# Designing a nanobody against toxin Y4kP

Target, toxin Y4kP from Paracoccaceae (possibly one domain of it): MTGTLPVVFSDRSRDRLRAIQGHIAFHNIRAAERVMACILAAAEMLGDHPELGMLWQNGPTRALSVPGLPYRIHYRVVRNQRIEVITVAHNRQLPPKAL

Starting nanobody, numbered sequentially along the chain: QVQLVESGGGLVQAGGSLRLSCAASGRTDFLFTMGWFRQAPGKEREIVGAIRLIRGSTYYADSVRGRVTISRDYAQNTVYLQMNSLKPEDTAVYYCAASRQLHGVSDTTEDKFDYWGQGTQVTVSS

In silico complex, binder last:
């Protein structure tokens, strides 16, 4: 059974991930690689478990906390056909808008 | 956007070994999976195996399991296919493919892959 949904990153989420990666890599390239791997591994789990993240502010989008890191993945499930990652937010920053 | 270039194909005797390479260039950020496919004369193209570029997890088709290994150099956006104990039925054009979608590494249908190389011929003499 190949029931894994593809996970697609929006332009907004890709820009955000590049910013996170660049900020960390300025100080420690290997740490940036590990953080990116953790975020992307968490995102991959959403393809197998679309409802793993909790509803964000009563929906319709969801948020998944990245284990061991102060980041959340904000995403939506599009017609049970794909996961769309909208952005990645830092837990100690203001909540993202326009979800 | 993304160009994939296979290399390392050629003629080899049965029982021999061959290592294929696939280098990705262009806009290679957010490539998450690379795979190897092959097409023998008169047959449909089939998966050989795939690798998750960041985590390194792999999938191999049953027809080649135990005889091939996929590895990657993530910093260079290059994957390798090491083939051992080659048989005449391994003769095919081998294609590298890449995907911008995160999907299960065993989810290997061709429509999951966005970019394809031109292929490299592998011929195993009997």

No binding has been measured; all structures and outcomes here are computed predictions.

## CDR1 and the target's F9 and R18

Round 1 makes the mutations F32→G and R100→S in the starting nanobody, our first template (the best design so far). Binder F32 rests against target F9 and L40, while R100 has no steady partner. Seemingly, the variant's predicted affinity is lower than the template's, so neither mutation is kept. No reliable bound structure emerges, but glycine plausibly leaves a hydrophobic patch uncovered.

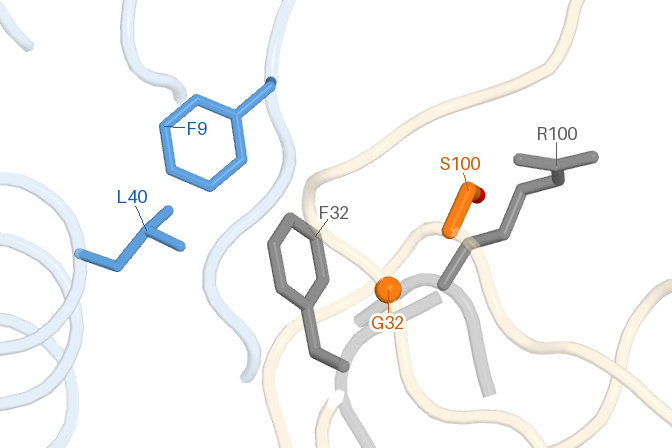
F32→G and R100→S with target F9 and L40, showing old side chains in gray, new ones in orange and target residues in blue. The close-ups each come from a single predicted structure, whose polar contacts are dashed; the text follows the consensus of the predictions, so the two can differ.

Round 2 combines D29→S, F30→L and R55→L. Binder D29 forms a salt bridge with target R18, F30 lies along target R14, L17 and R18, and R55 meets target A41. One would expect this variant to bind more weakly than the template, which stays. Its placement is uncertain; the lost charge pair and the lost aromatic ring are both possible causes.

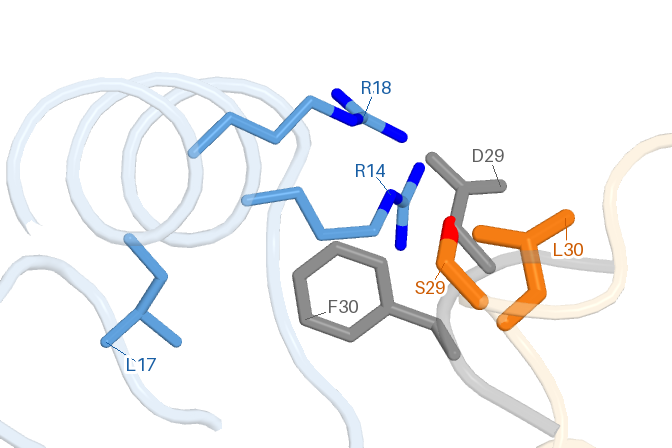
F30→L and D29→S, laid onto the template's pose, with target R14, L17 and R18.

Round 3 tries R27→F, D29→K and F32→K. Binder R27 sits near the like charge of target R18, D29 pairs with that arginine, and F32 covers target F9 and L40. For this variant, predicted affinity falls, and the template is unchanged. The complex is poorly defined, though one lysine would probably face a positive charge and the other a nonpolar surface.

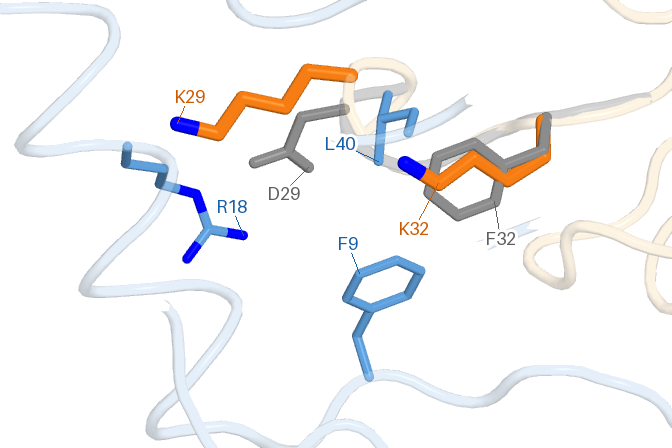
D29→K and F32→K, laid onto the template's pose, with target F9, R18 and L40.

## The target's strand and E44

Round 4 introduces R55→W and L102→F. Binder R55 touches target A41. In CDR3, L102 makes a backbone-to-backbone hydrogen bond with target V7 and nestles among V7, F9, A43 and E44. When both mutations are introduced, the modelled complex is weaker than the template's, and the variant is dropped. Without a dependable structure, this round cannot show which larger side chain is responsible.

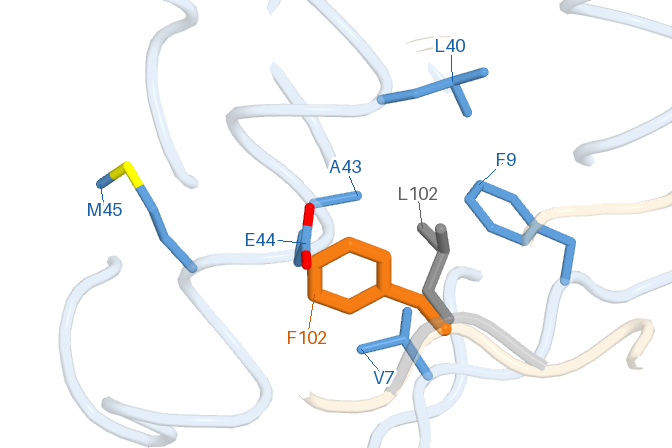
L102→F, laid onto the template's pose, with target V7, F9, L40, A43, E44 and M45.

Round 5 pairs L102→F with Q101→V. Binder Q101 only grazes target P6, V7 and V8, next to L102 on the target's strand. These mutations are expected to raise affinity, and the variant becomes the template. V101 settles against target P6 and V8, while F102 keeps the backbone bond and contacts target V7, F9, L40 and E44. Valine favors an extended backbone, which may suit pairing with a strand. Since F102 appears in both rounds, suspicion for round 4 shifts toward W55.

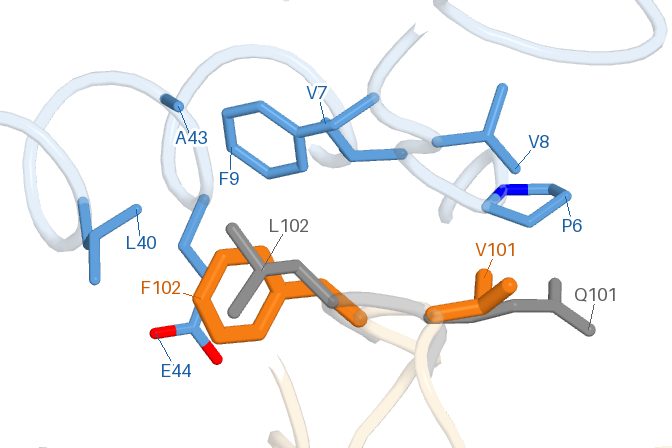
L102→F and Q101→V with target P6 to F9, L40, A43 and E44.

Round 6 makes R52→K and F102→R. Binder R52 forms a salt bridge with target E44, and F102 occupies the site between target V7, F9, L40 and E44. This variant is predicted to be a much weaker binder than the template and is set aside. Its contacts cannot be assigned with confidence. Arginine probably fits the largely nonpolar site badly, and lysine may not reproduce the reach and geometry of R52.

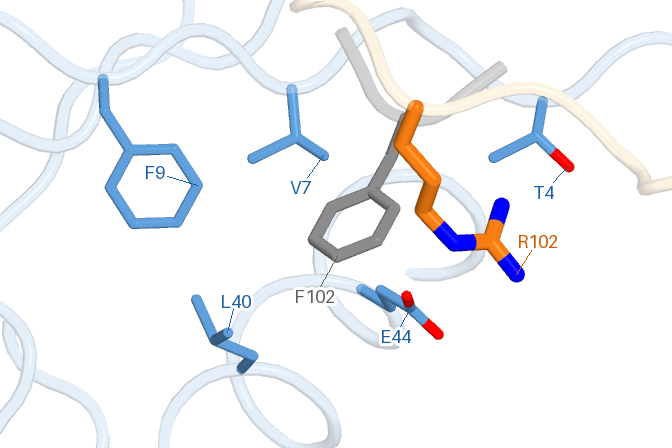
F102→R with target T4, V7, F9, L40 and E44.

## The helix from R14 to Q21 and its surroundings

Round 7 combines F30→Y with R52→K. Binder F30 leans on target R14, L17 and R18, and R52 pairs with target E44. Computed affinity appears far lower than that of the template, which is retained. No trustworthy pose results. Burying a hydroxyl could be costly, although R52→K, shared with round 6, is just as plausible a cause.

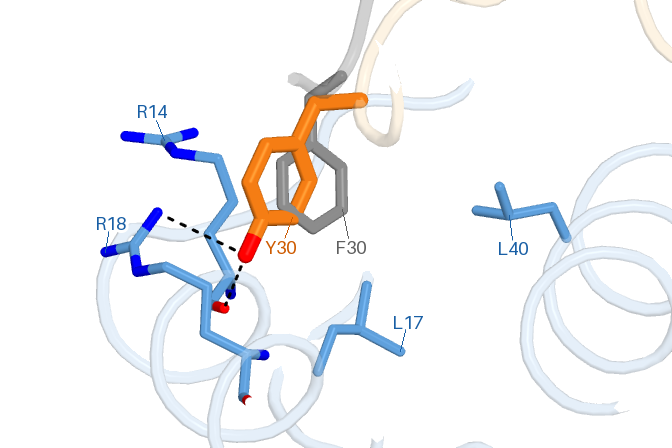
F30→Y with target R14, L17, R18 and L40.

Round 8 changes CDR1 with D29→E, F30→W and F32→A. The old residues supply the salt bridge to target R18, the ring against that helix, and the cover over target F9 and L40. One would expect the variant to bind far more weakly than the template, and it is discarded. Its position on the target is unresolved; tryptophan may crowd the helix while alanine leaves a gap.

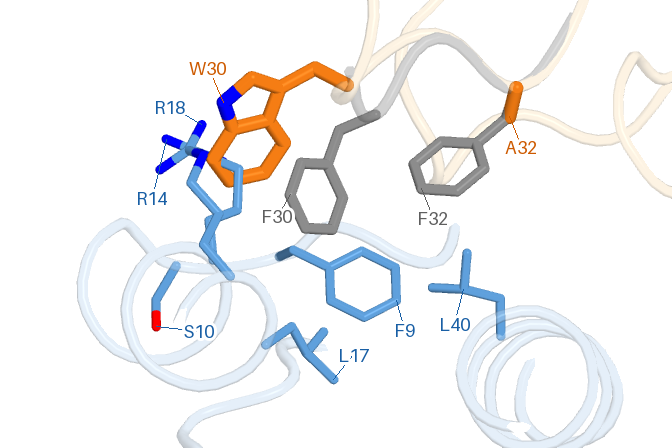
F30→W and F32→A, laid onto the template's pose, with target F9, R14, L17, R18 and L40.

Round 9 brings in D29→L, R100→D and H103→Y. Binder D29 pairs with target R18, R100 has no lasting contact, and H103 brushes target T4 and P6. Predicted affinity relative to the template rises, and all three mutations are carried forward. L29 now lies against target Q21 and M36, D100 forms a salt bridge with target R14, and Y103 rests on target P6. Binder F30 trades target R18 for F9 and L40, and I54 trades target A37 for A41. A new charge pair and broader nonpolar contact probably outweigh the lost bridge.

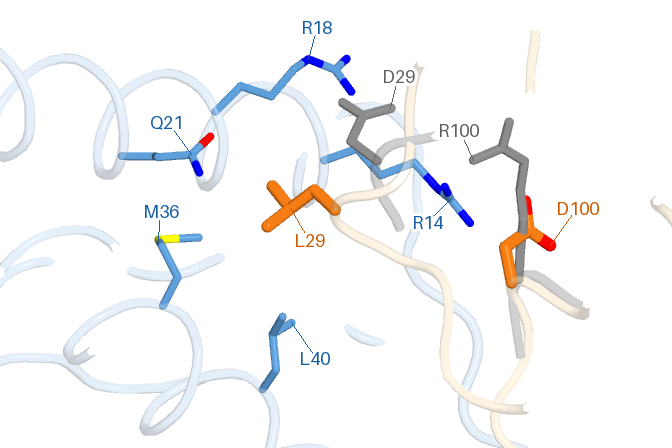
D29→L and R100→D with target R14, R18, Q21, M36 and L40.

## The N-terminal loop and the helix around L40

Round 10 makes F32→E, D100→Q and G104→W. In this template, F32 contacts target F9, L40 and E44, D100 pairs with target R14, and G104 scarcely reaches target T4. The mutations are expected to lower affinity sharply, and none is kept. No clear binding mode is found. Any of them could contribute: glutamate brings negative charge to a nonpolar patch beside E44, glutamine cannot form a salt bridge, and tryptophan needs much more room.

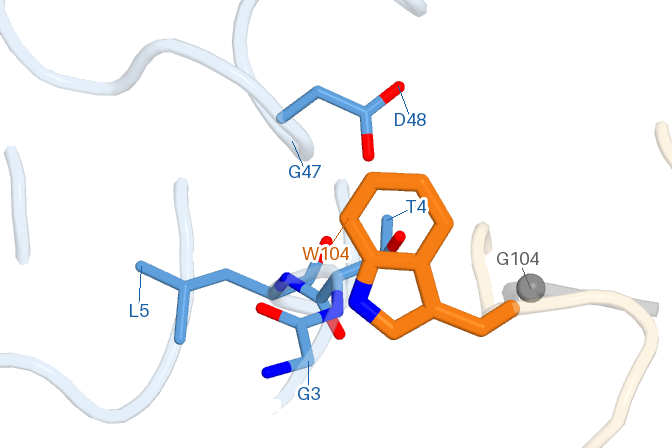
G104→W, laid onto the template's pose, with target G3, T4, L5, G47 and D48.

Round 11 tries I54→L and G104→P. Binder I54 sits on target L40 and A41, and G104 skims target T4. With these mutations, the modelled complex is tighter, making this the new template. L54 adds target A37 to its contacts, P104 fits against target T4, and binder F30 regains target R18. Leucine may follow the helix surface better, and proline may stiffen CDR3, but their shares cannot be separated.

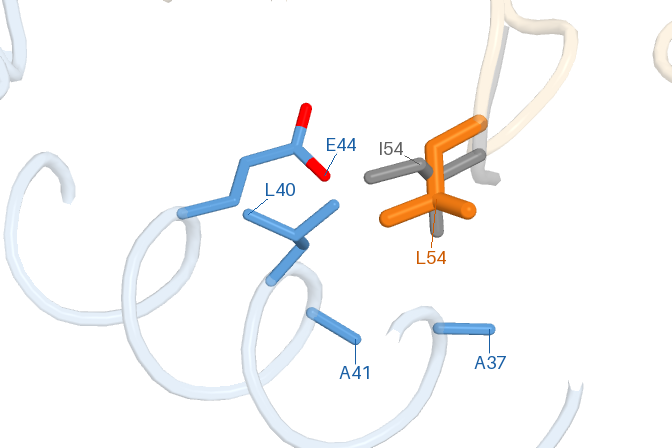
I54→L with target A37, L40, A41 and E44.

## The surface around F9 and R14

Round 12 introduces L53→W and F102→Y. Binder L53 has no consistent target contact, while F102 bonds to the backbone of target V7 and touches V7, F9 and E44. The variant is predicted to be a much weaker binder than the template, which stands. W53 finds no partner either. Y102 keeps its hold on V7 but loses F9 and E44, and binder F30 also leaves target F9. The hydroxyl may be displacing the ring, though an indirect effect of W53 remains possible.

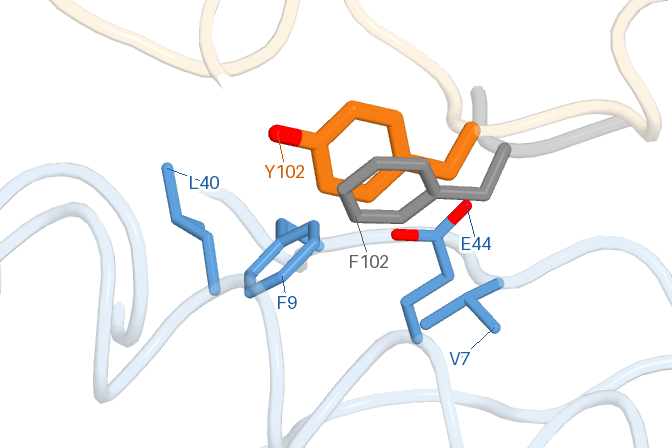
F102→Y with target V7, F9, L40 and E44.

Round 13 makes the single mutation D100→L. Binder D100 lies against target R14, holding it through a salt bridge and a backbone hydrogen bond. Seemingly, modelled affinity is far lower than the template's, so aspartate stays. L100 hardly meets R14, and binder F30 loses target F9. Leucine is similar in shape but uncharged, which suggests that the charge pair matters greatly here.

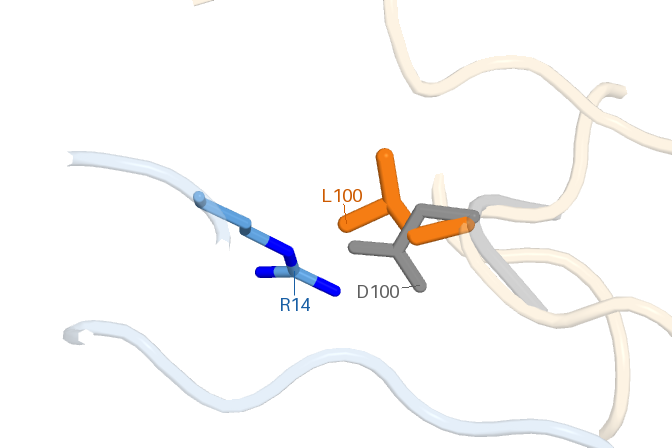
D100→L with target R14.

Round 14 combines L29→M and F30→Y. Binder L29 touches target Q21 and M36, and F30 is surrounded by target F9, R14, L17, R18 and L40. One would expect much weaker binding than with the template, and neither mutation is adopted. M29 swaps target M36 for R18. Y30 hydrogen-bonds to target R18 and the backbone of R14, and stays against R14 and L17, but gives up F9 and L40. The new polar bonds apparently do not repay the lost hydrophobic contact.

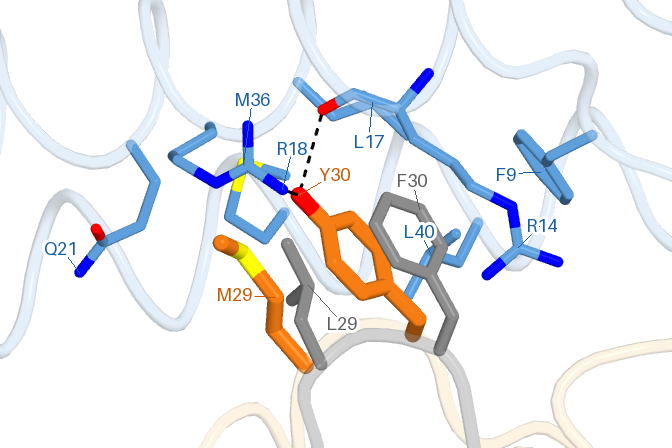
F30→Y and L29→M with target F9, R14, L17, R18, Q21, M36 and L40.

Round 15 makes the single mutation F32→L, replacing the ring that rests on target F9 and L40. This mutation is expected to raise affinity greatly, and it joins the template. L32 touches only F9, while binder L29 gains target L17 and P104 gains target P6. These modest changes do not fully explain so large a gain. A somewhat smaller hydrophobic side chain may let the loops settle closer while still covering F9, as glycine or alanine probably could not.

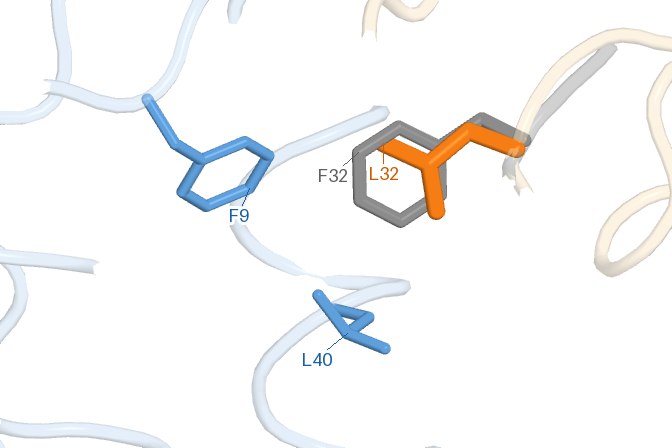
F32→L with target F9 and L40.

Round 16 pairs D100→G with F102→Y. Binder D100 bridges to target R14, and F102 bonds to the backbone of target V7 while contacting V7, F9, L40 and E44. The variant is computed to be a far weaker binder than the template and is not kept. It cannot be placed reliably, but the loss is consistent with removing the charge, as in round 13, and adding the hydroxyl, as in round 12.

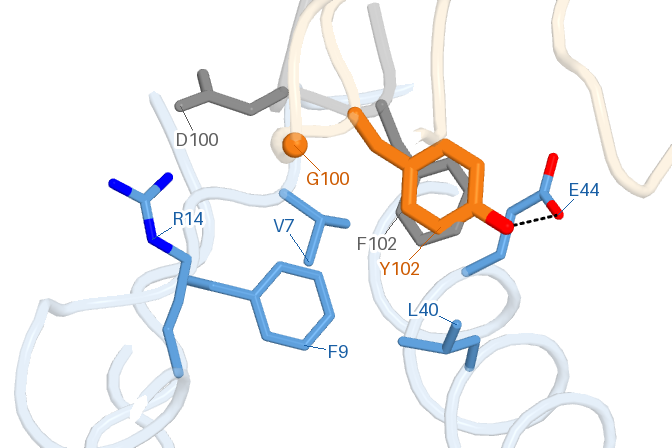
F102→Y and D100→G with target V7, F9, R14, L40 and E44.

## The whole interface

The best design is the template from round 15, which carries D29→L, F32→L, I54→L, R100→D, Q101→V, L102→F, H103→Y and G104→P. Its interface is modelled with confidence, and it is predicted to bind far better than the starting nanobody.

Final sequence: QVQLVESGGGLVQAGGSLRLSCAASGRTLFLLTMGWFRQAPGKEREIVGAIRLLRGSTYYADSVRGRVTISRDYAQNTVYLQMNSLKPEDTAVYYCAASDVFYPVSDTTEDKFDYWGQGTQVTVSS

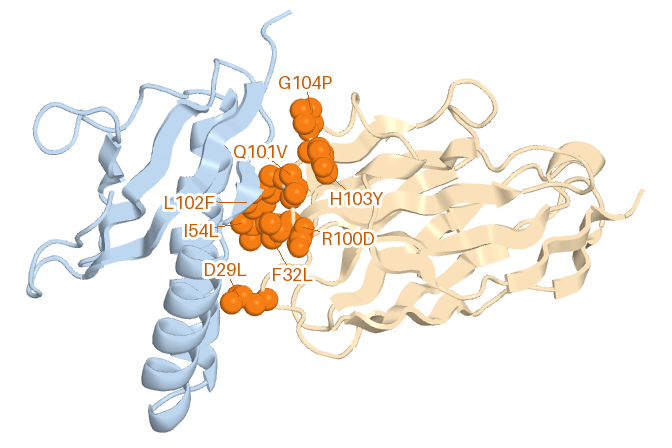
The final complex, with the target in pale blue, the binder in pale orange and side chains that differ from the start as orange spheres.

The predictions favor hydrophobic cover over target F9 and L40, supplied by binder F30, L32 and F102, with charge pairs around it. The clearest evidence comes from single mutations: leucine is preferred to phenylalanine at binder position 32, and aspartate to leucine at 100, opposite target R14.

The other preferences rest on combined mutations. In CDR3, they favor V101, F102, Y103 and P104 along target T4 to F9, with the backbone bond to target V7 preserved. Leucines at binder positions 29 and 54 suit the helix surfaces. Binder R52 and R55 remain arginines, both pairing with target E44 in the final model, and R55 also with target D48.

The predictions disfavor variants with charged or very small residues at binder position 32, leucine, tyrosine or tryptophan at 30, tyrosine or arginine at 102, lysine at 52, or large hydrophobic residues at 55. Overall, they favor keeping the center nonpolar and closely fitted, and placing charges where the target offers an opposite one.